# Fitting a minibinder to a restriction-modification specificity domain

A protein surface that mixes exposed hydrocarbon with charged side chains poses a double problem. A binder must cover the nonpolar parts closely enough to exclude water, yet leave the neighboring charges either solvated or suitably paired. The site considered here, on a bacterial type I restriction-modification DNA specificity domain protein, was such a surface, and the binder was a helical miniprotein of 72 residues.

Target sequence: MERCKISKKITYIDIHSSRLESDILPLLKNEVFHVTSVENLCQILKDGKVISNADKKFKYSYSQSENSYGRKRGYICLFDLRNKEEDIIYDTLDKYYFLHPTQFQNKVVYLILKKELYCNLIENGAARTEVGYREVYIPYTEVWCPDEILLENIKKIIITRIYQ

Starting binder sequence: MTYFQEFLEMAPEAYEEMKEQGATPEEKNAFDNFMIDLLIDIHRNNVDLDDEEEMDKYIKKLEDYVKKFKEQ

The predicted pose of the binder on its target:
């Protein structure tokens, strides 16, 4: 039943590569979201949830350091653009490649979280306090969910195709 | 179980079958686009996810794609 309702949450966007930031960023601004592939989306839809990668059952859909805070702990990696200044947002774009066409073979999926899940997240500052700089890389816009994310906690799914 | 549920169960299996058959990066990219096109068509046509006849078209398209790939 929940899976049947998910089609109403899906938005499809074909974006010219020259307009990537202008067309996608407004949809992600002030949101917390997961970035993944079409293949992983199909598995998420089948499972009814996003699962942590603790057992490495899913490959990350974009490049991420195996020394990252979330990957070492099997947490779900999310990007947090709530109340961020533009220079931090653009540093994130440069660093994480989640808008880069070649990273995802020109297809990127964003899963936008409902705000009800925000209290369950490990905030960037808390992670930095926990580990210091020596063991893990912690970006300024990354937050983590230690638990599975049920599809009912996803408010919107954005499937993008990037063309030249 | 809805017919959309059947389709959802088939999609990850199709990805695994493509991998087992040695799909190249180009072939995987083509399959990703095919999957996006199916999902778009289901969404834009307001396909009744509980209707066998409407969903069977998409289930068969997915089956046929994998079948043709295996026959190459």
């Amino acid at each position: 039943m929940e899976r049947c309702k998910i089609s109403k949450k899906i938005t499809y966007i074909d974006i010219h590569s020259s307009r990537l930031e202008s067309d996608i960023l407004p949809l992600l601004k002030n949101e917390v979201f997961h970035v993944t592939s079409v293949e992983n989306l199909c598995q998420i839809l089948k499972d009814g949830k996003v699962i942590s990668n603790a057992d490495k059952k899913f490959k990350y859909s974009y490049s991420q350091s195996e020394n990252s805070y979330g990957r070492k702990r099997g947490y779900i990696c999310l990007f947090d653009l709530r109340n961020k200044e533009e220079d931090i947002i653009y540093d994130t774009l440069d660093k994480y490649y989640f808008l880069h066409p070649t990273q995802f073979q020109n297809k990127v999926v964003y899963l936008i979280l409902k705000k009800e899940l925000y209290c369950n997240l490990i905030e960037n500052g808390a992670a930095r306090t926990e580990v210091g700089y020596r063991e893990v890389y912690i970006p300024y816009t990354e937050v983590w969910c230690p638990d599975e994310i049920l599809l009912e906690n996803i408010k919107k799914i954005i499937i993008t195709r990037i063309y030249q | 179980m809805t017919y959309f549920q059947e389709f959802l169960e088939m999609a990850p299996e199709a990805y695994e079958e493509m991998k087992e058959q040695g799909a190249t990066p180009e072939e995987k990219n083509a399959f990703d686009n095919f999957m996006i096109d199916l999902l778009i068509d289901i969404h834009r046509n307001n396909v009744d996810l509980d209707d066998e006849e409407e969903m069977d078209k998409y289930i068969k398209k997915l089956e046929d794609y994998v079948k043709k790939f295996k026959e190459q």

All structures and effects described below came from comparing computed models of the complex, and none was measured.

In the starting model, the binder's first helix lay against a target helix bearing E39, C42, Q43, L45 and K46. Its second helix passed over target V38 and the strand residues K107, I159, R161 and Y12, while its N-terminal end approached target R3 and C4. Each candidate was made by one change to the template, meaning the best design up to that point, and was judged against it.

## The binder's N-terminal end and first helix

Given T2->I, the binder was predicted to bind the target no differently. Binder T2, in the loop before the first helix, had rested against target C4. The isoleucine kept no steady contact, and binder M1 lay against C4 instead. The neighbor may have compensated, or this peripheral contact may have mattered little. The template was kept.

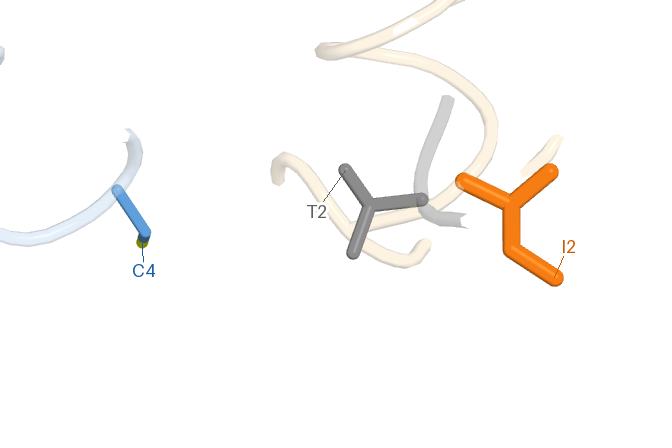
The T2->I change beside target C4, with the old side chain in gray, the new one in orange and the target in blue, as in all the close-ups. Each close-up shows one of several predicted models, with close polar atoms joined by dashes; some don't hold up in repeat predictions, and the text doesn't count them.

E9->A, in the first helix, was expected to leave affinity intact. Binder E9 had lain against target K46, whereas the short alanine only grazed it. Although glutamate and lysine carry opposite charges, these two had not formed a salt bridge in the model, which may explain why shortening the side chain cost so little. The template again stayed as it was.

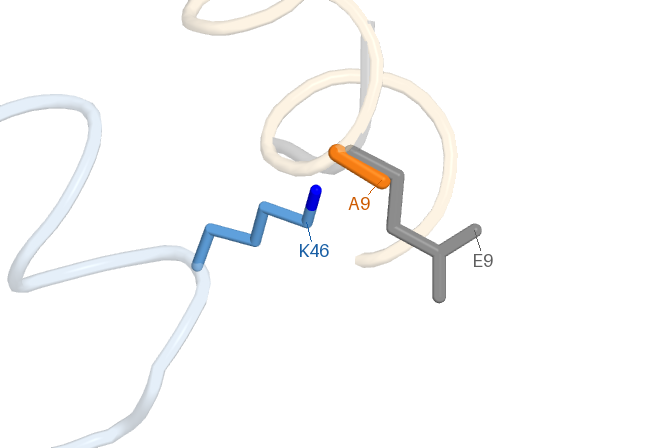
The E9->A change beside target K46.

Once Y15->K was made, the binder was predicted to grip the target far more loosely than the template did. The tyrosine, farther along the first helix, had covered target E39 and C42, but the lysine candidate could not be placed on the target with confidence. Lysine could in principle pair with E39, yet its flexible chain offers no broad, flat face, and the loss of that shape was a plausible cause. Y15 was retained.

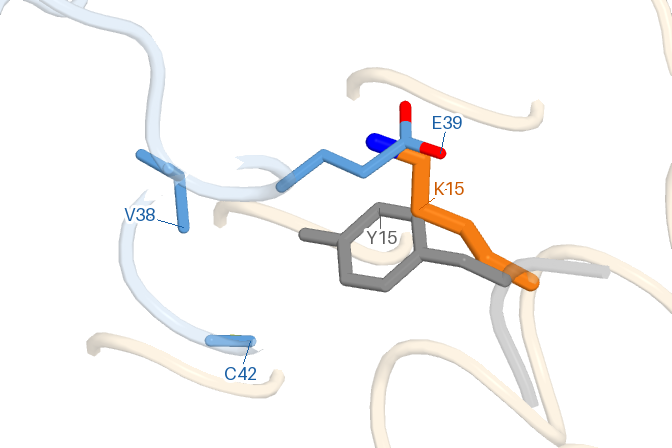
The Y15->K change, laid onto the earlier design's pose, with target V38, E39 and C42.

## The surroundings of target K107 and K46

The entry for I36->Q was a large predicted regression from the template. Binder I36, in the second helix, had nestled among target V38, K107, I159 and R161, and with glutamine there the model found no reliable binding arrangement. Lysine and arginine have hydrocarbon stems beneath their charged tips, so these residues could together offer a largely nonpolar seat. An amide in that seat would probably give up water without gaining adequate hydrogen bonds. The isoleucine stayed.

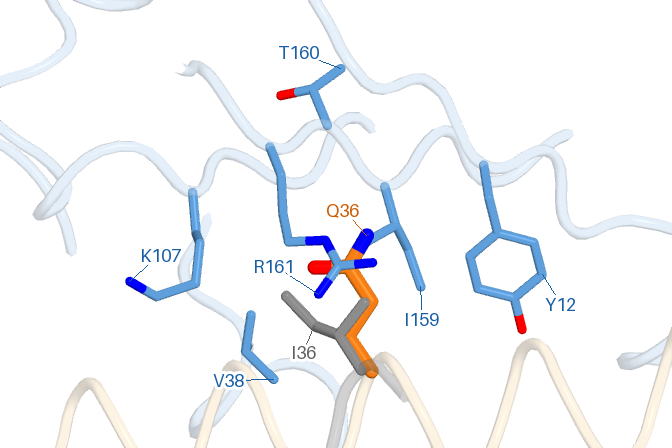
The I36->Q change, laid onto the earlier design's pose, with target Y12, V38, K107, I159, T160 and R161.

With E13->F, the binder was judged likely to bind the target less well. Binder E13, in the first helix, had only brushed target K46, and the phenylalanine found no lasting partner. So slight a contact hardly explained the loss, although attraction between charges can act without close packing. The change was discarded.

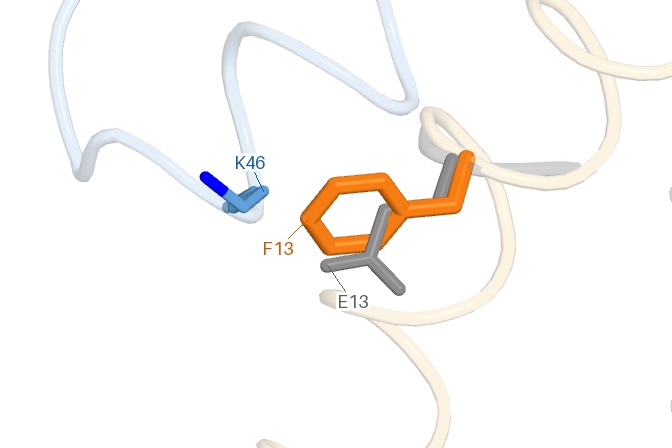
The E13->F change near target K46.

N29->Q was expected to lower affinity sharply. Binder N29, early in the second helix, had touched target Q105 and formed a hydrogen bond to K107. Glutamine carries the same amide on a chain one methylene longer, and it scarcely reached either residue. Farther away, binder L39 lost both its packing and its backbone hydrogen bond with target Y12, while binder F4 gained contact with target I6. The extra length apparently misplaced the polar group and may have shifted the whole helix. The template was unchanged.

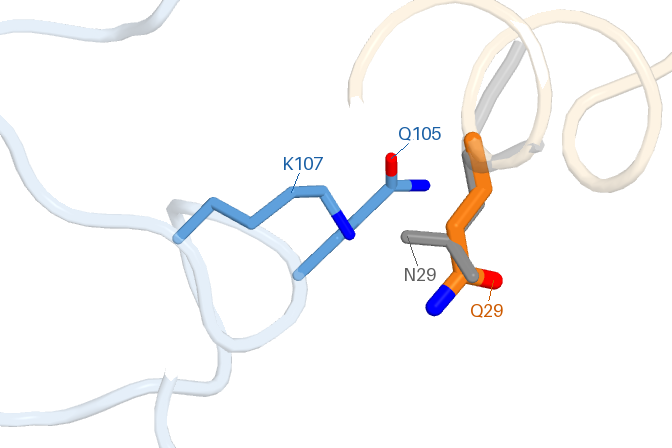
The N29->Q change with target Q105 and K107.

After N33->T, one turn along the same helix, the modelled grip was looser than the template's. Binder N33 had made only glancing contact with target K107 and R161. The threonine formed a hydrogen bond to K107, and binder I36 gained contact with target Y12, so the contacts did not account for the result. One possibility was that threonine, which branches at its beta carbon, suited the helix poorly. The asparagine was kept.

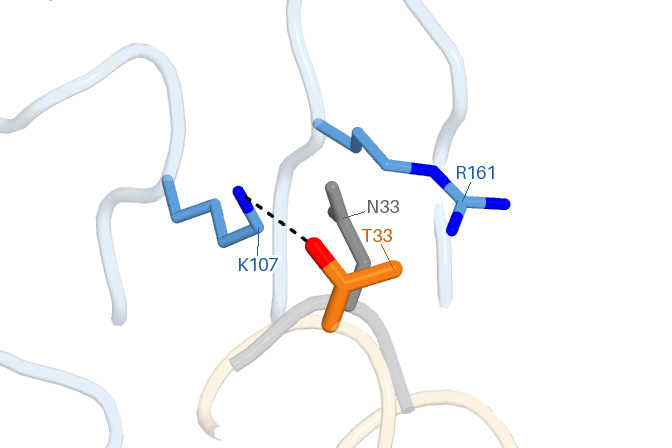
The N33->T change with target K107 and R161.

E13->S went down as a predicted regression. Like phenylalanine before it, serine gave up the glutamate's faint contact with target K46 and made no steady one of its own. That a large nonpolar residue and a small polar one both fell short suggested a shared cause, perhaps the removal of negative charge near the lysine. E13 remained in the template.

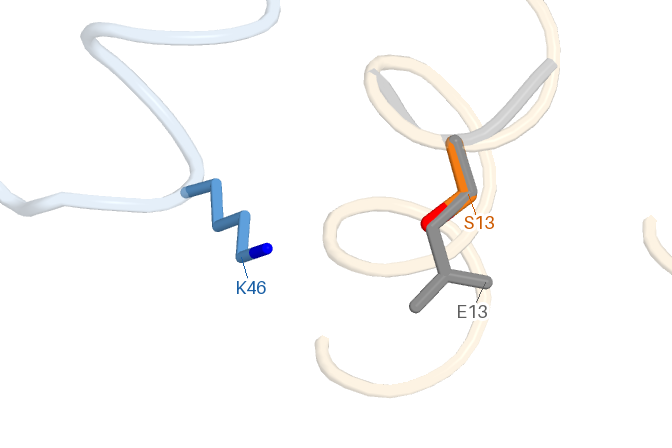
The E13->S change near target K46.

If given N29->D, the binder was predicted to bind the target better. Aspartate is nearly the same size and shape as asparagine, and it replaced the hydrogen bond to target K107 with a salt bridge, though the contact with Q105 lapsed. Binder N33 also gained a hydrogen bond to K107. At the other end of the helix, the hydrogen bonds from binder L39 to target Y12 and from binder H43 to the backbone of target S7 were lost. Taken with the glutamine result, this suggested that position 29 suited a short side chain, preferably a negative one. This candidate became the template.

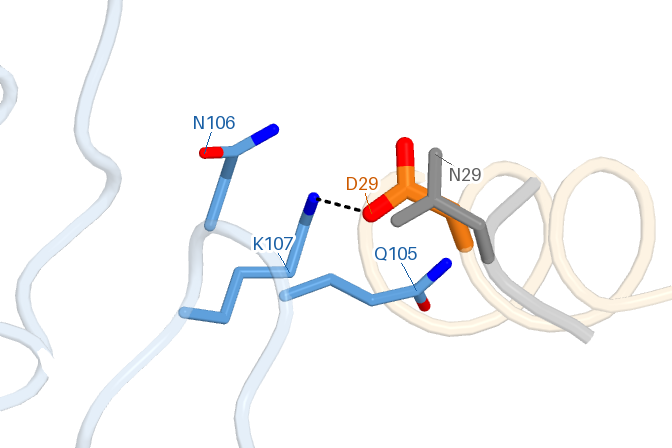
The N29->D change with target Q105, N106 and K107.

## Over target V38, E39 and C42

Y15->W, made in the template that now carried D29, was expected to lower affinity greatly. The tyrosine's contacts with target E39 and C42 gave way to a complex with no dependable geometry. Tryptophan is also aromatic, so aromatic character alone was evidently insufficient. Its larger fused ring may not have fitted the space that tyrosine occupied. The change was not adopted.

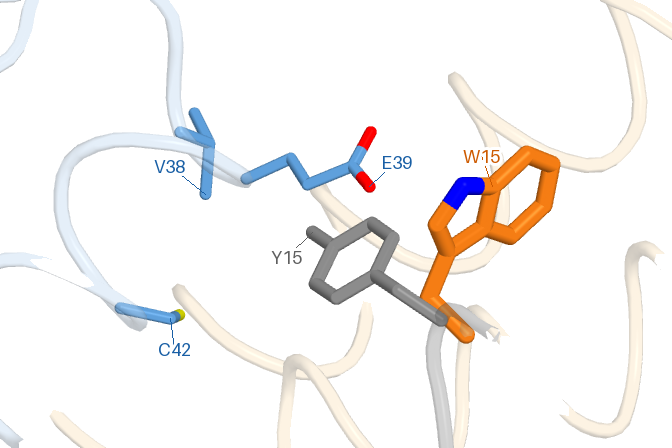
The Y15->W change, laid onto the earlier design's pose, with target V38, E39 and C42.

Once Y15->R was made, the predicted grip was likewise far looser, and the model could not settle on a position for the binder. Arginine offered a flat group and a charge opposite to that of target E39, but these did not replace the ring lying over E39 and C42. The lysine, tryptophan and arginine results together pointed to a need for tyrosine's particular size and shape, although they could not separate the role of its ring from that of its hydroxyl. Y15 stayed.

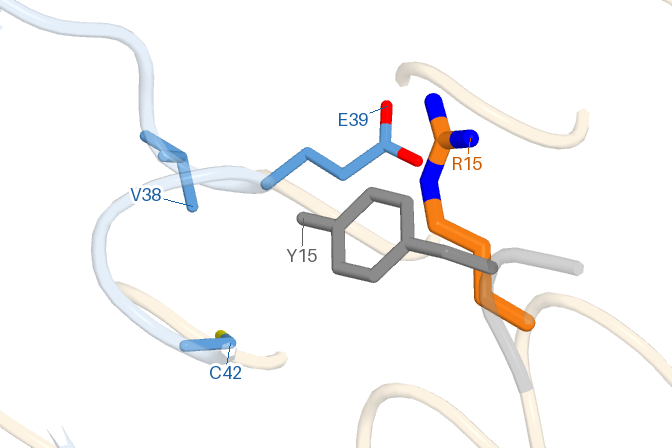
The Y15->R change with target V38, E39 and C42.

The entry for D32->E was a predicted improvement on the template. Binder D32, in the second helix, had lain against target V38 and K107 without forming a salt bridge. Glutamate kept both contacts and added that bridge to K107, presumably because its extra methylene brought the carboxylate within reach.

The surrounding contacts adjusted as well. Binder D29 gained a hydrogen bond to target N106, and binder M35 came against C42. Binder P12 left target Q43, binder K28 lost its packing against E39, and binder E16 no longer sat close to the like charge of E39. Any of these shifts could have influenced the result. The new template carried N29->D + D32->E.

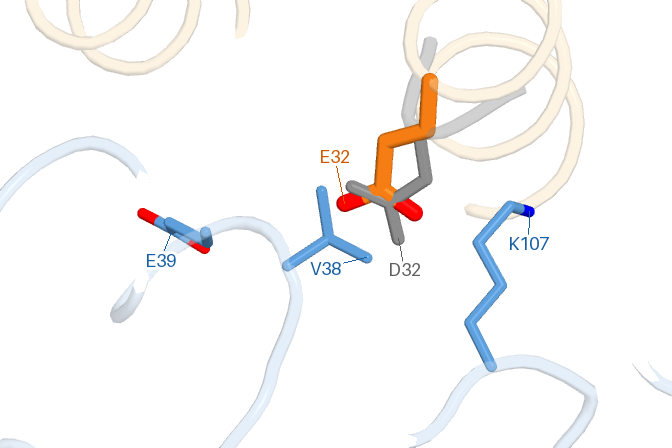
The D32->E change with target V38, E39 and K107.

## Target Y12, the binder's third helix and the central contacts

With L39->I, the binder was predicted to bind the target much worse. Both the leucine and its isomer, late in the second helix, lay against target Y12, but in the candidate binder I36 lost contact with target R161. Moving the branch closer to the backbone may have disturbed the seating of the helix, though the contacts only partly explained so large an effect. Leucine was retained.

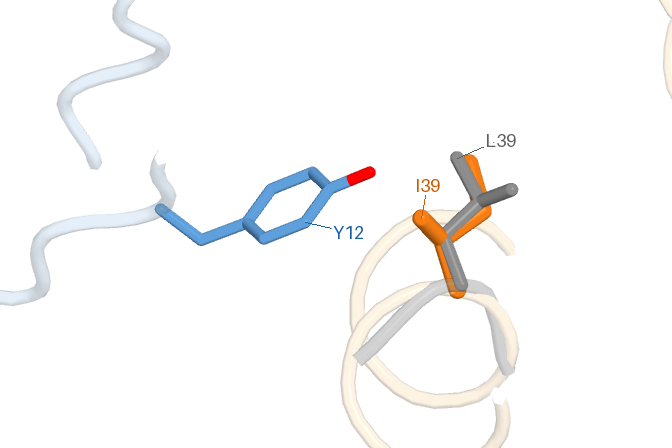
The L39->I change against target Y12.

I59->R was expected to leave affinity about where it was. Position 59 lay in the binder's third helix, and neither side chain had any steady contact with the target, which was consistent with the outcome. This result said little about whether the binder's own fold would tolerate the added charge. The template was kept.

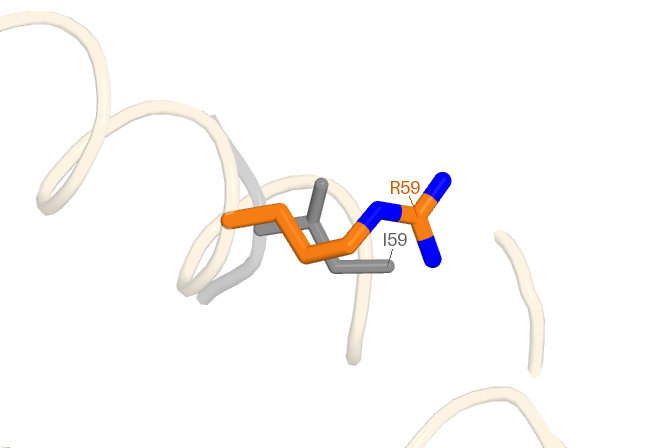
The I59->R change, with no target residue near enough to be drawn.

Once E32->R was made, the binder was predicted to hold the target far more loosely, and no trustworthy docked structure emerged. The glutamate had lain against target V38 and paired with K107. Arginine removed that pairing and put a bulkier, positive side chain where it would probably repel the lysine. This agreed with the preference for an acid long enough to reach K107, and E32 stayed.

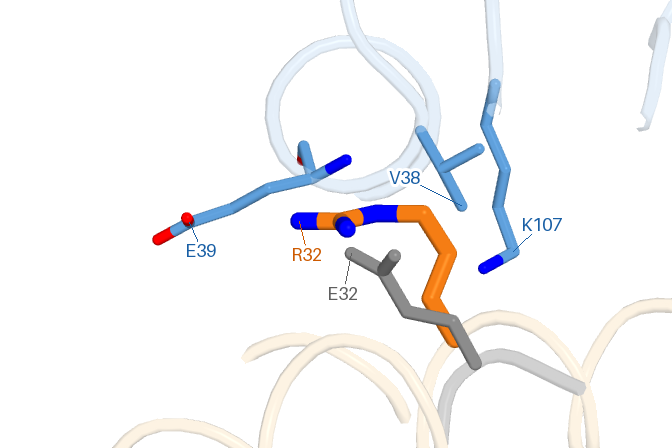
The E32->R change, laid onto the earlier design's pose, with target V38, E39 and K107.

P12->F registered as a large predicted regression. Binder P12, in the first helix, had fitted against target C42 and K46, whereas phenylalanine touched C42 and L45. Binder A11 and M35 both lost contact with C42, and binder D29 lost its hydrogen bond to N106. The large ring seemed to have wedged the partners into a different arrangement, although the loss of proline's backbone constraint could also have contributed. The proline was kept.

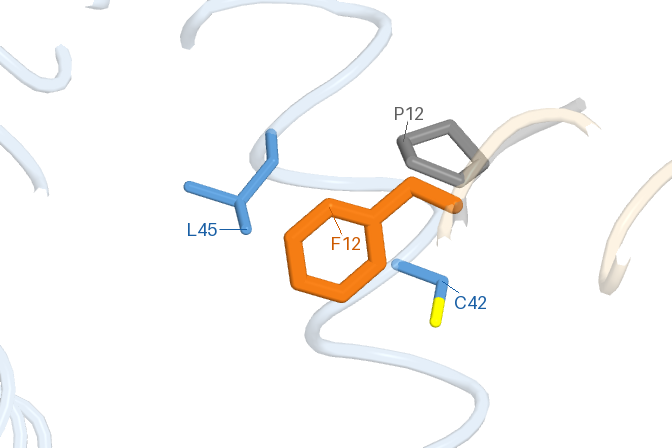
The P12->F change, with the old binder laid onto the new pose, beside target C42 and L45.

## The resulting interface

The best design overall carried N29->D + D32->E. It was predicted to bind better than the starting binder, and its interface was modelled with confidence.

Final binder sequence: MTYFQEFLEMAPEAYEEMKEQGATPEEKDAFENFMIDLLIDIHRNNVDLDDEEEMDKYIKKLEDYVKKFKEQ

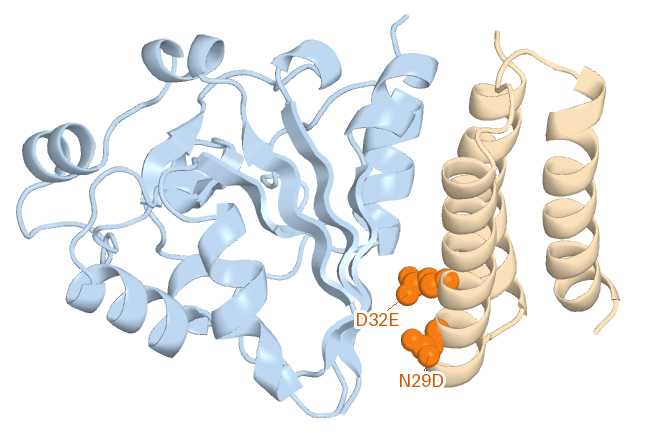
The whole final complex, with the target in pale blue, the binder in pale orange and the side chains that differ from the start as orange spheres.

The predictions favored a binder that met target K107 with acids of the appropriate length, a short aspartate at position 29 and a longer glutamate at 32. Beside them, they preferred asparagine to threonine at 33, and in the final model that asparagine formed hydrogen bonds to target K107 and R161. They also preferred glutamate at 13, near target K46, for less certain reasons. Binder K28 and D37 formed salt bridges with target E39 and R161, respectively, but were never varied.

For packing, the predictions favored closely matched shapes: tyrosine at 15 over target E39 and C42, compact proline at 12 against C42 and K46, nonpolar isoleucine at 36 among K107, I159 and R161, and leucine at 39 against Y12. Binder positions 2, 9 and 59 tolerated the one replacement tried at each. The features to avoid, according to the models, were a positive charge at 32, a longer amide at 29, a polar amide at 36, a bulky ring at 12, beta branching at 33 or 39, loss of the acid at 13, and a basic residue or larger ring in place of Y15.